A glutamine on a helix near the target's N terminus stood out in this site, with two loops of the starting nanobody meeting around it. The target was a YafO family toxin from a type II toxin-antitoxin system of Rhodoferax sp. All structures and binding effects here were computed rather than measured, and may be mistaken.

Target sequence: MKVHVTSQLSAQLLAVSQHAESVLVRKFTEWKSGPDDGHYWFSQNKRGDDCLLFHVHLIPNNEPAARREWDRLWRGPPVRPWRRRSDRYLLYADGKRHGYLLIALLEDPGAHDLWQPLNRKMLEDFVVVADNFDFNGSVP

Starting nanobody: EVQLVESGGGQVETGGSLRLSCQASGSMSNPDLFAWFRQRPGKEREFVATIGPSGRPITYGSSVKGRFTISRDNAKSTVYLQMNSLKPEDTAVYYCYAVKGDLKSWGQGTQVTVSS

Numbering runs sequentially along each chain, without an antibody scheme. That glutamine, Gln8, lay against the binder's Leu33 in CDR1 and Thr50 in CDR2, and hydrogen-bonded to the backbone of binder Pro57. The binder's Phe37, Phe47 and Tyr97 covered target Ala11, Gln12, Leu14 and Ala15 further along the helix. Binder Arg56 and Pro57 reached a second helix at Asp125 and Phe126, while framework Ser62 and Lys65 met target loops.

The first mutant carried p.Val99Thr in CDR3, which was predicted to make the binder better at holding the target. Neither side chain touched the target consistently, so the contacts did not explain the gain. This mutant became the reference, the best design so far and the basis for further edits.

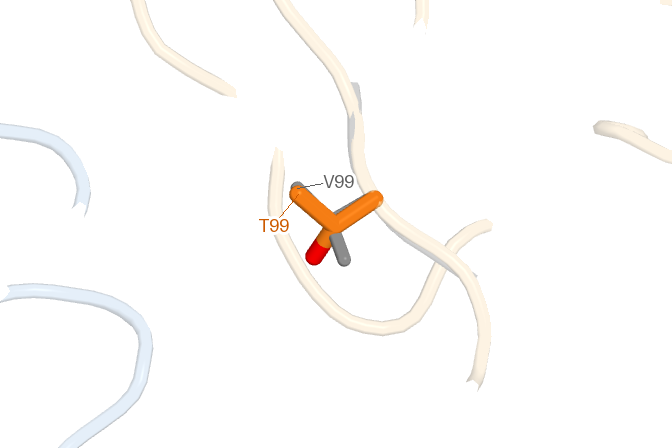
The edit p.Val99Thr, with the old side chain gray and the new one orange; target residues, otherwise blue, were too distant to draw. Throughout, dashed lines are the polar contacts of just the one model drawn; only those that persist from model to model count as bonds in the text.

Variant p.Tyr97Asn, modelled against the target, showed a large loss in affinity. The CDR3 tyrosine had rested on target Ala11 and Leu14, whereas asparagine found no lasting partner and the binder docked differently. A short polar amide probably could not cover that nonpolar patch.

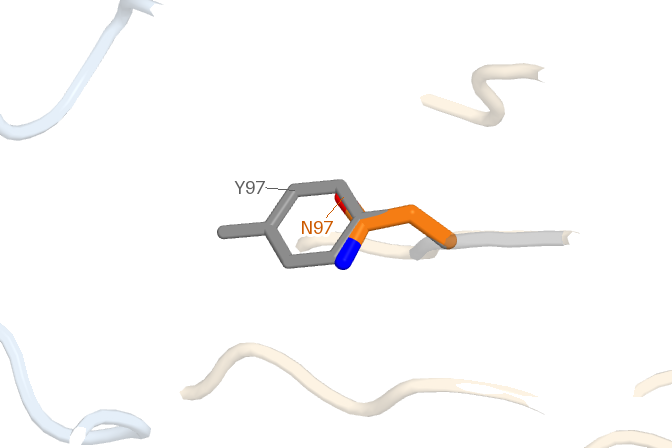
The edit p.Tyr97Asn, with no target residue near enough to draw.

The computed outcome of p.Thr50Ser for engagement of the target was a large loss. Threonine had sat against target Gln8, and with serine the binder could not be placed reliably. Serine keeps the hydroxyl, which suggested that threonine's methyl group or branched shape mattered.

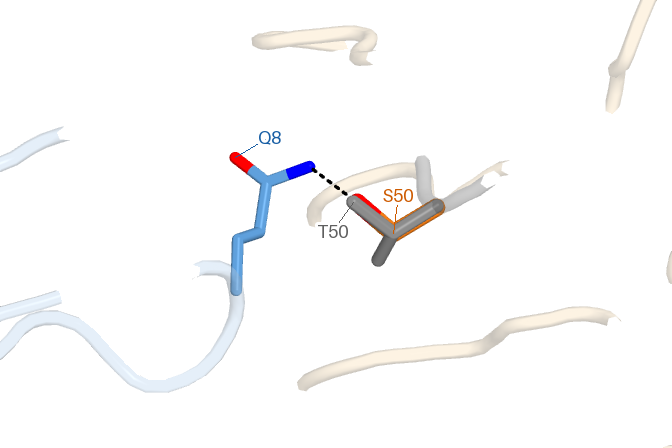
The edit p.Thr50Ser beside target Gln8.

With p.Ile58Lys and p.Tyr97Val together, predicted engagement faded sharply. Binder Ile58 had only grazed target Gln8, Met122 and Phe126, while Tyr97 had covered Ala11 and Leu14. No dependable complex emerged. Either the new charge near nonpolar residues or the missing ring could have been responsible.

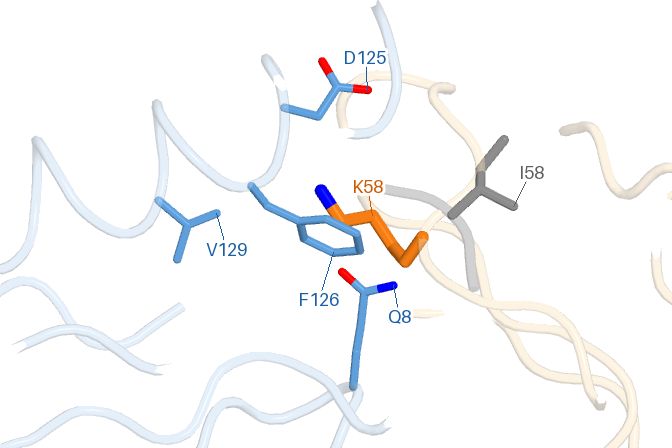
The edit p.Ile58Lys with target Gln8, Asp125, Phe126 and Val129.

After p.Leu33Ile, p.Thr50Asp and p.Ile51Leu, the binder was expected to hold the target far more loosely than the reference did. All three positions had bordered target Gln8, Ile51 only faintly, and the mutant's placement was uncertain. Burying a carboxylate at position 50 may have been costly, but no edit was isolated.

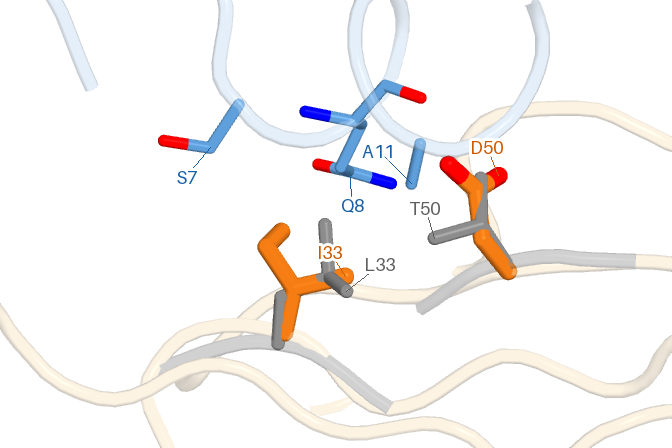
The edits p.Leu33Ile and p.Thr50Asp with target Ser7, Gln8 and Ala11.

For p.Leu33His with p.Arg56His, modelled binding strength seemed much lower than for the reference. There, binder Leu33 had covered target Ser7, Gln8 and Ala11, and Arg56 had leaned on Asp125, close to the target's similarly charged Lys121. The mutant had no clear docking position. Histidine perhaps replaced neither leucine's nonpolar surface nor arginine's reach.

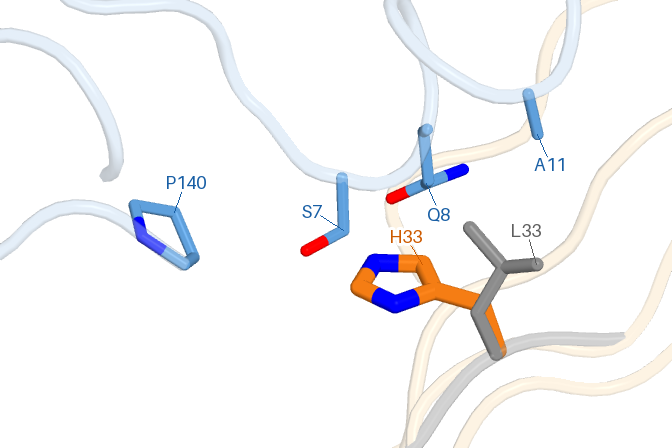
The edit p.Leu33His with target Ser7, Gln8, Ala11 and Pro140.

According to the prediction, p.Leu33Val with p.Pro57Phe made the binder worse at holding the target. The shorter valine kept target Ser7 and Gln8 but lost Ala11. Phenylalanine retained the backbone bond to Gln8 and spread from target Phe126 onto Ala104, Leu106 and Met122 as the binder shifted. Binder Thr50 and Ser54 gained hydrogen bonds to Gln8 and Asp125, but Arg56 left Asp125 and Lys65 released the backbone of target Gly110. The added packing apparently did not repay the rearrangement.

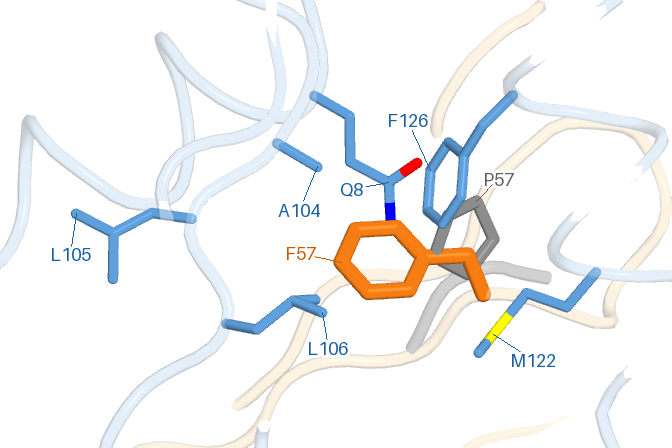
The edit p.Pro57Phe with target Gln8, Ala104, Leu105, Leu106, Met122 and Phe126.

Variant p.Tyr97Val, this time alone, showed a loss in computed affinity. The binder adopted another orientation, with valine against target Gly76 and Pro77 instead of Ala11 and Leu14. Since asparagine had also left that patch, tyrosine's size and flat ring seemed to matter beyond simple hydrophobicity.

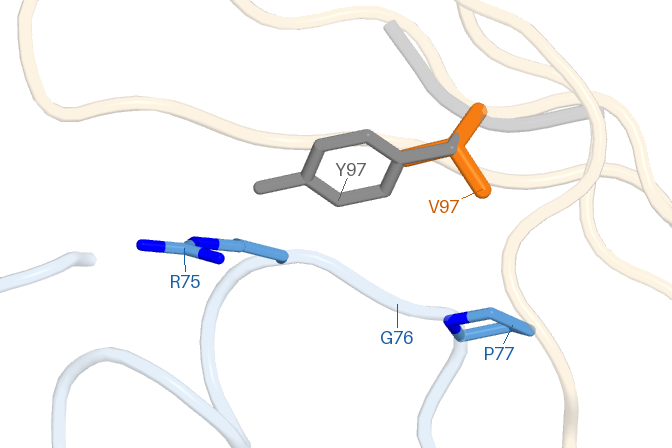
The edit p.Tyr97Val with target Arg75, Gly76 and Pro77.

The predicted outcome of p.Gly52Arg with p.Tyr97Lys was a steep loss of engagement. Binder Gly52 had just brushed target Gln8, so arginine may have crowded it, while lysine put a charge where the ring had met Ala11 and Leu14. The complex was too uncertain to confirm either idea.

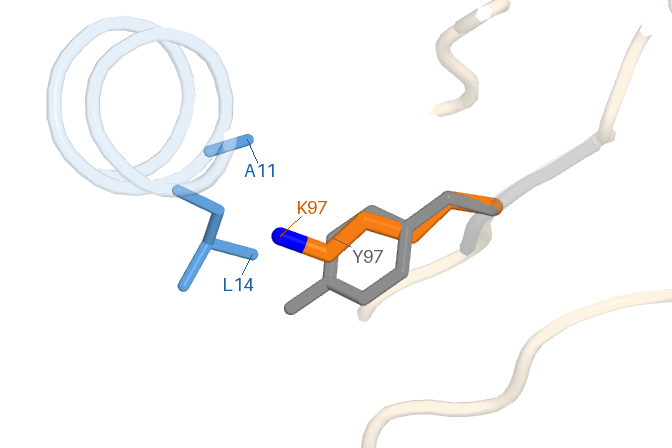
The edit p.Tyr97Lys with target Ala11 and Leu14.

With p.Met28Phe, p.Pro57Phe and p.Lys100Ser, modelled engagement faded greatly. Binder positions 28 and 100 made no sustained contact before or after. Phe57 added target Thr6, Ile103 and Val129 to its neighbours, but its backbone hydrogen bond moved from Gln8 to Asp125. Broader packing at position 57 again accompanied a poorer result, although the other edits could have contributed.

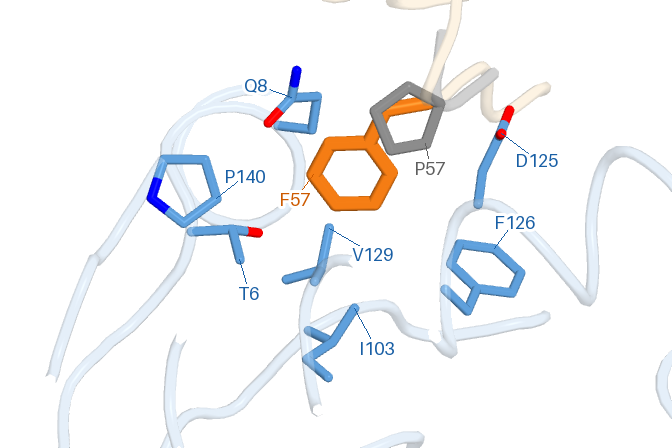
The edit p.Pro57Phe with target Thr6, Gln8, Ile103, Asp125, Phe126 and Val129.

After p.Thr50His, the binder was predicted to hold on much more loosely than the reference did. Threonine's contact with target Gln8 gave way to an unresolved interface. With both smaller serine and bulkier histidine faring badly, this position appeared to need a close steric fit.

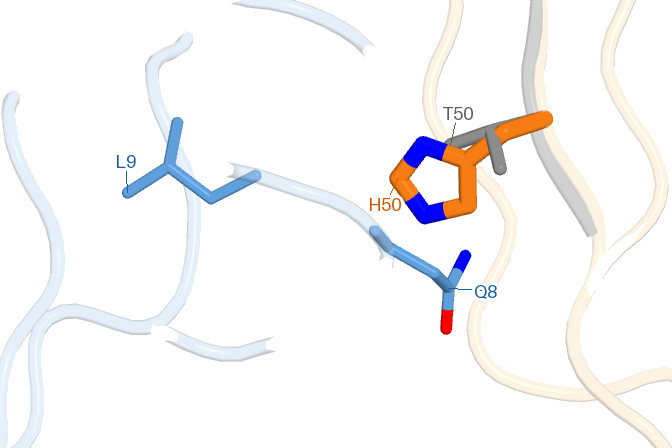
The edit p.Thr50His with target Gln8 and Leu9.

Computed binding strength for p.Leu33Gln with p.Arg56Gln was far below that of the reference. The edits put a polar amide where leucine had met target Ser7, Gln8 and Ala11, and removed the positive charge beside Asp125. No convincing complex formed, so any relief of repulsion from target Lys121 was apparently insufficient.

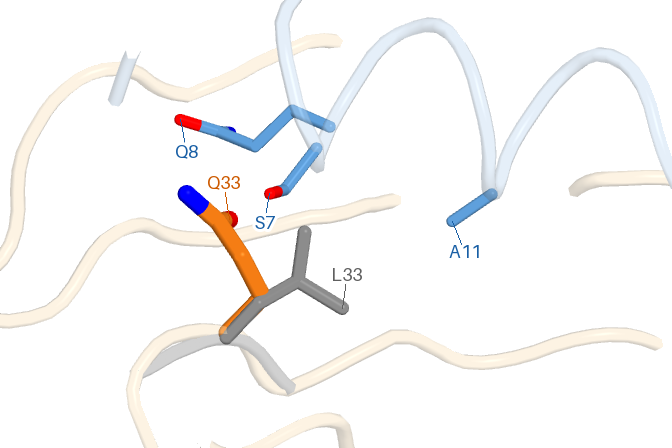
The edit p.Leu33Gln with target Ser7, Gln8 and Ala11.

According to the prediction, p.Leu33Phe with p.Ile58Leu made the binder far worse at holding the target. Its position on the target became uncertain. A ring may have been too bulky against target Ser7, Gln8 and Ala11, but this pair could not separate that effect from the change at binder position 58.

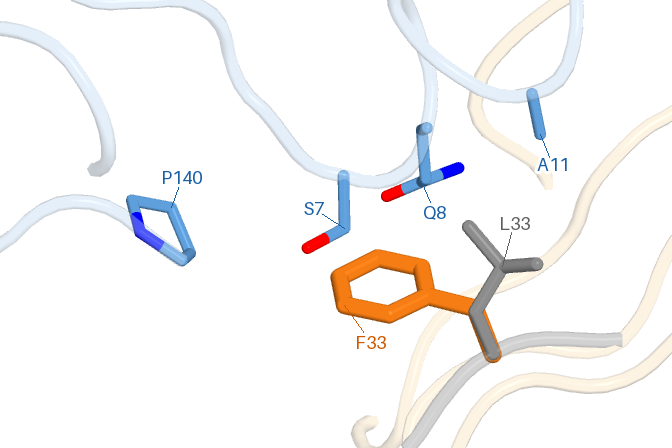
The edit p.Leu33Phe with target Ser7, Gln8, Ala11 and Pro140.

Variant p.Ile58Leu, modelled alone, showed a large loss in affinity. It too lacked a reliable placement, so the preceding loss did not require Phe33. Isoleucine's glancing contacts with target Gln8, Met122 and Phe126 hardly explained this. Its branching next to the backbone may have helped shape CDR2.

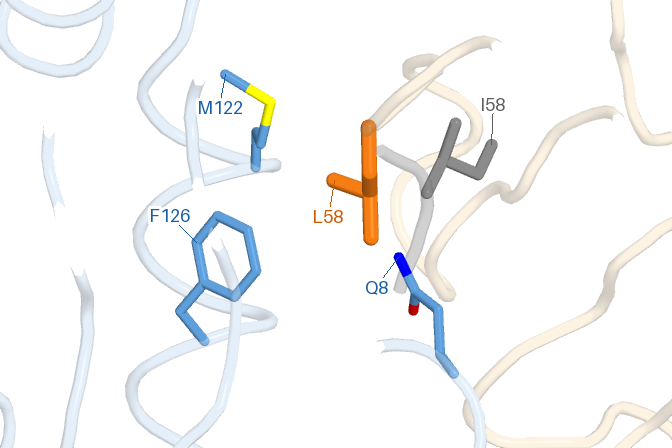
The edit p.Ile58Leu with target Gln8, Met122 and Phe126.

The outcome of p.Met28Ile with p.Pro57Ala was a predicted improvement in engagement. Binder residue 28 still had no regular target partner, and alanine preserved both the backbone bond to target Gln8 and the contact with Phe126. Binder Thr50 and Ser54 gained hydrogen bonds to Gln8 and Asp125, and Arg56 settled against target Lys121, while Lys65 lost its bond to target Gly110. The same new hydrogen bonds had appeared with p.Leu33Val and p.Pro57Phe, so they alone did not ensure a gain. Both edits entered the reference.

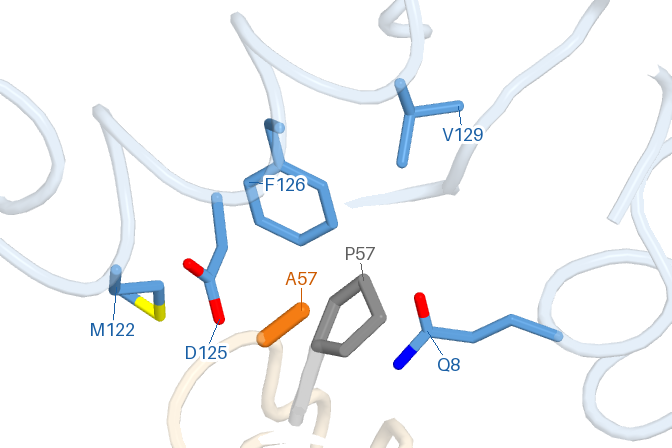
The edit p.Pro57Ala with target Gln8, Met122, Asp125, Phe126 and Val129.

With p.Ala57Phe, p.Ile58Pro and p.Lys104His, engagement was expected to fade severely. Binder Ala57 had held target Gln8 and Phe126, Ile58 had skimmed them, and binder Lys104 had made no stable contact. The mutant could not be docked with confidence. A bulky ring followed by a backbone-restricting proline plausibly distorted CDR2.

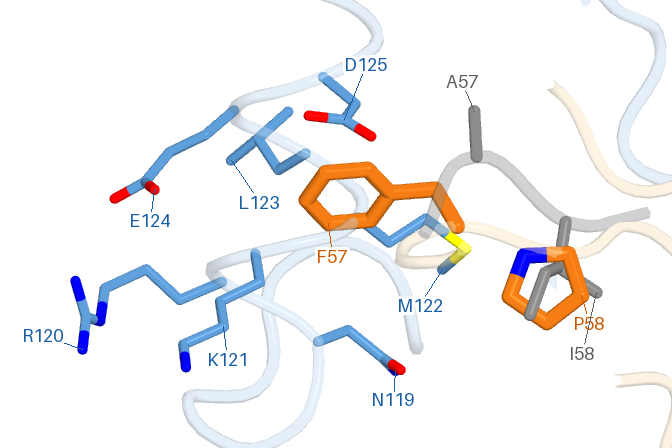
The edits p.Ala57Phe and p.Ile58Pro with target residues Asn119 through Asp125.

After p.Leu33Ile, p.Pro53Ala and p.Ala57Pro, the binder was predicted to hold the target more tightly than the reference did. Ile33 kept leucine's contacts with target Ser7 and Gln8, and binder position 53 still had no steady partner. The restored Pro57 kept the backbone bond and Phe126, adding packing against target Gln8 and Val129. Binder Ser62 met target Glu107 and bonded to the Asp108 backbone, and Lys65 regained Gly110. In exchange, binder Thr50 and Ser54 lost their hydrogen bonds, and Thr59 left target Gln12. No single edit could be credited, and all three were kept.

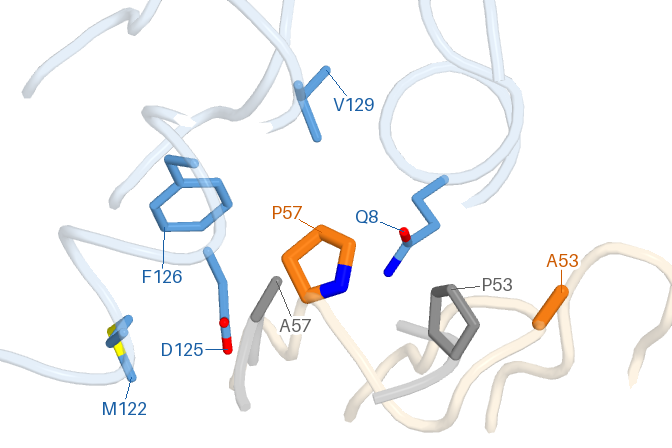
The edits p.Ala57Pro and p.Pro53Ala with target Gln8, Met122, Asp125, Phe126 and Val129.

That mutant was the best overall, with a confidently modelled interface and far better predicted binding than the start. Its net edits were p.Met28Ile, p.Leu33Ile, p.Pro53Ala and p.Val99Thr.

Final nanobody: EVQLVESGGGQVETGGSLRLSCQASGSISNPDIFAWFRQRPGKEREFVATIGASGRPITYGSSVKGRFTISRDNAKSTVYLQMNSLKPEDTAVYYCYATKGDLKSWGQGTQVTVSS

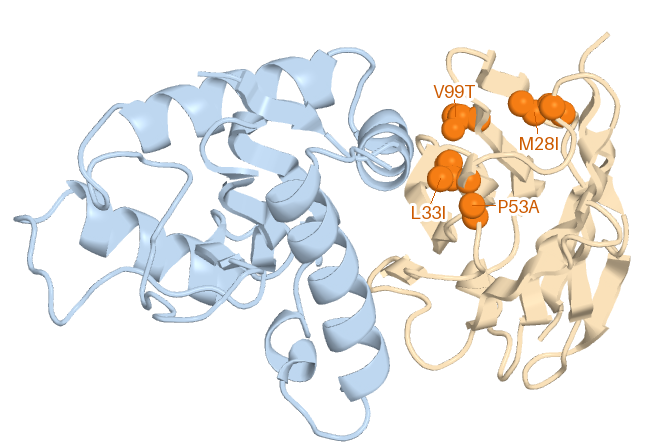
The final complex, with the target pale blue, the binder pale orange and the side chains that differ from the start as orange spheres.

The predictions favored a close fit around target Gln8: isoleucine or leucine at binder position 33, threonine at 50, and a compact proline or alanine at 57 that bonded to Gln8 through its backbone while touching Phe126. They also favored isoleucine at 58, despite its light contact, and tyrosine at 97 over target Ala11 and Leu14. Binder Phe37 and Phe47 covered the same helix, Ser62 bonded to the target loop at Asp108, and Lys65 bonded to Gly110 and formed a salt bridge with target Asp113, although these framework positions were never varied. Binder Arg56 remained against Asp125 and was never tested alone.

The clearest things to avoid were resizing binder Thr50, replacing Ile58 even with its isomer, and removing the Tyr97 ring. Polar residues at 33 and phenylalanine at 57 also looked unfavorable, though only in combined edits. Overall, the predictions favored modest changes, mostly outside direct contact, that preserved the fit along the target's Gln8 helix.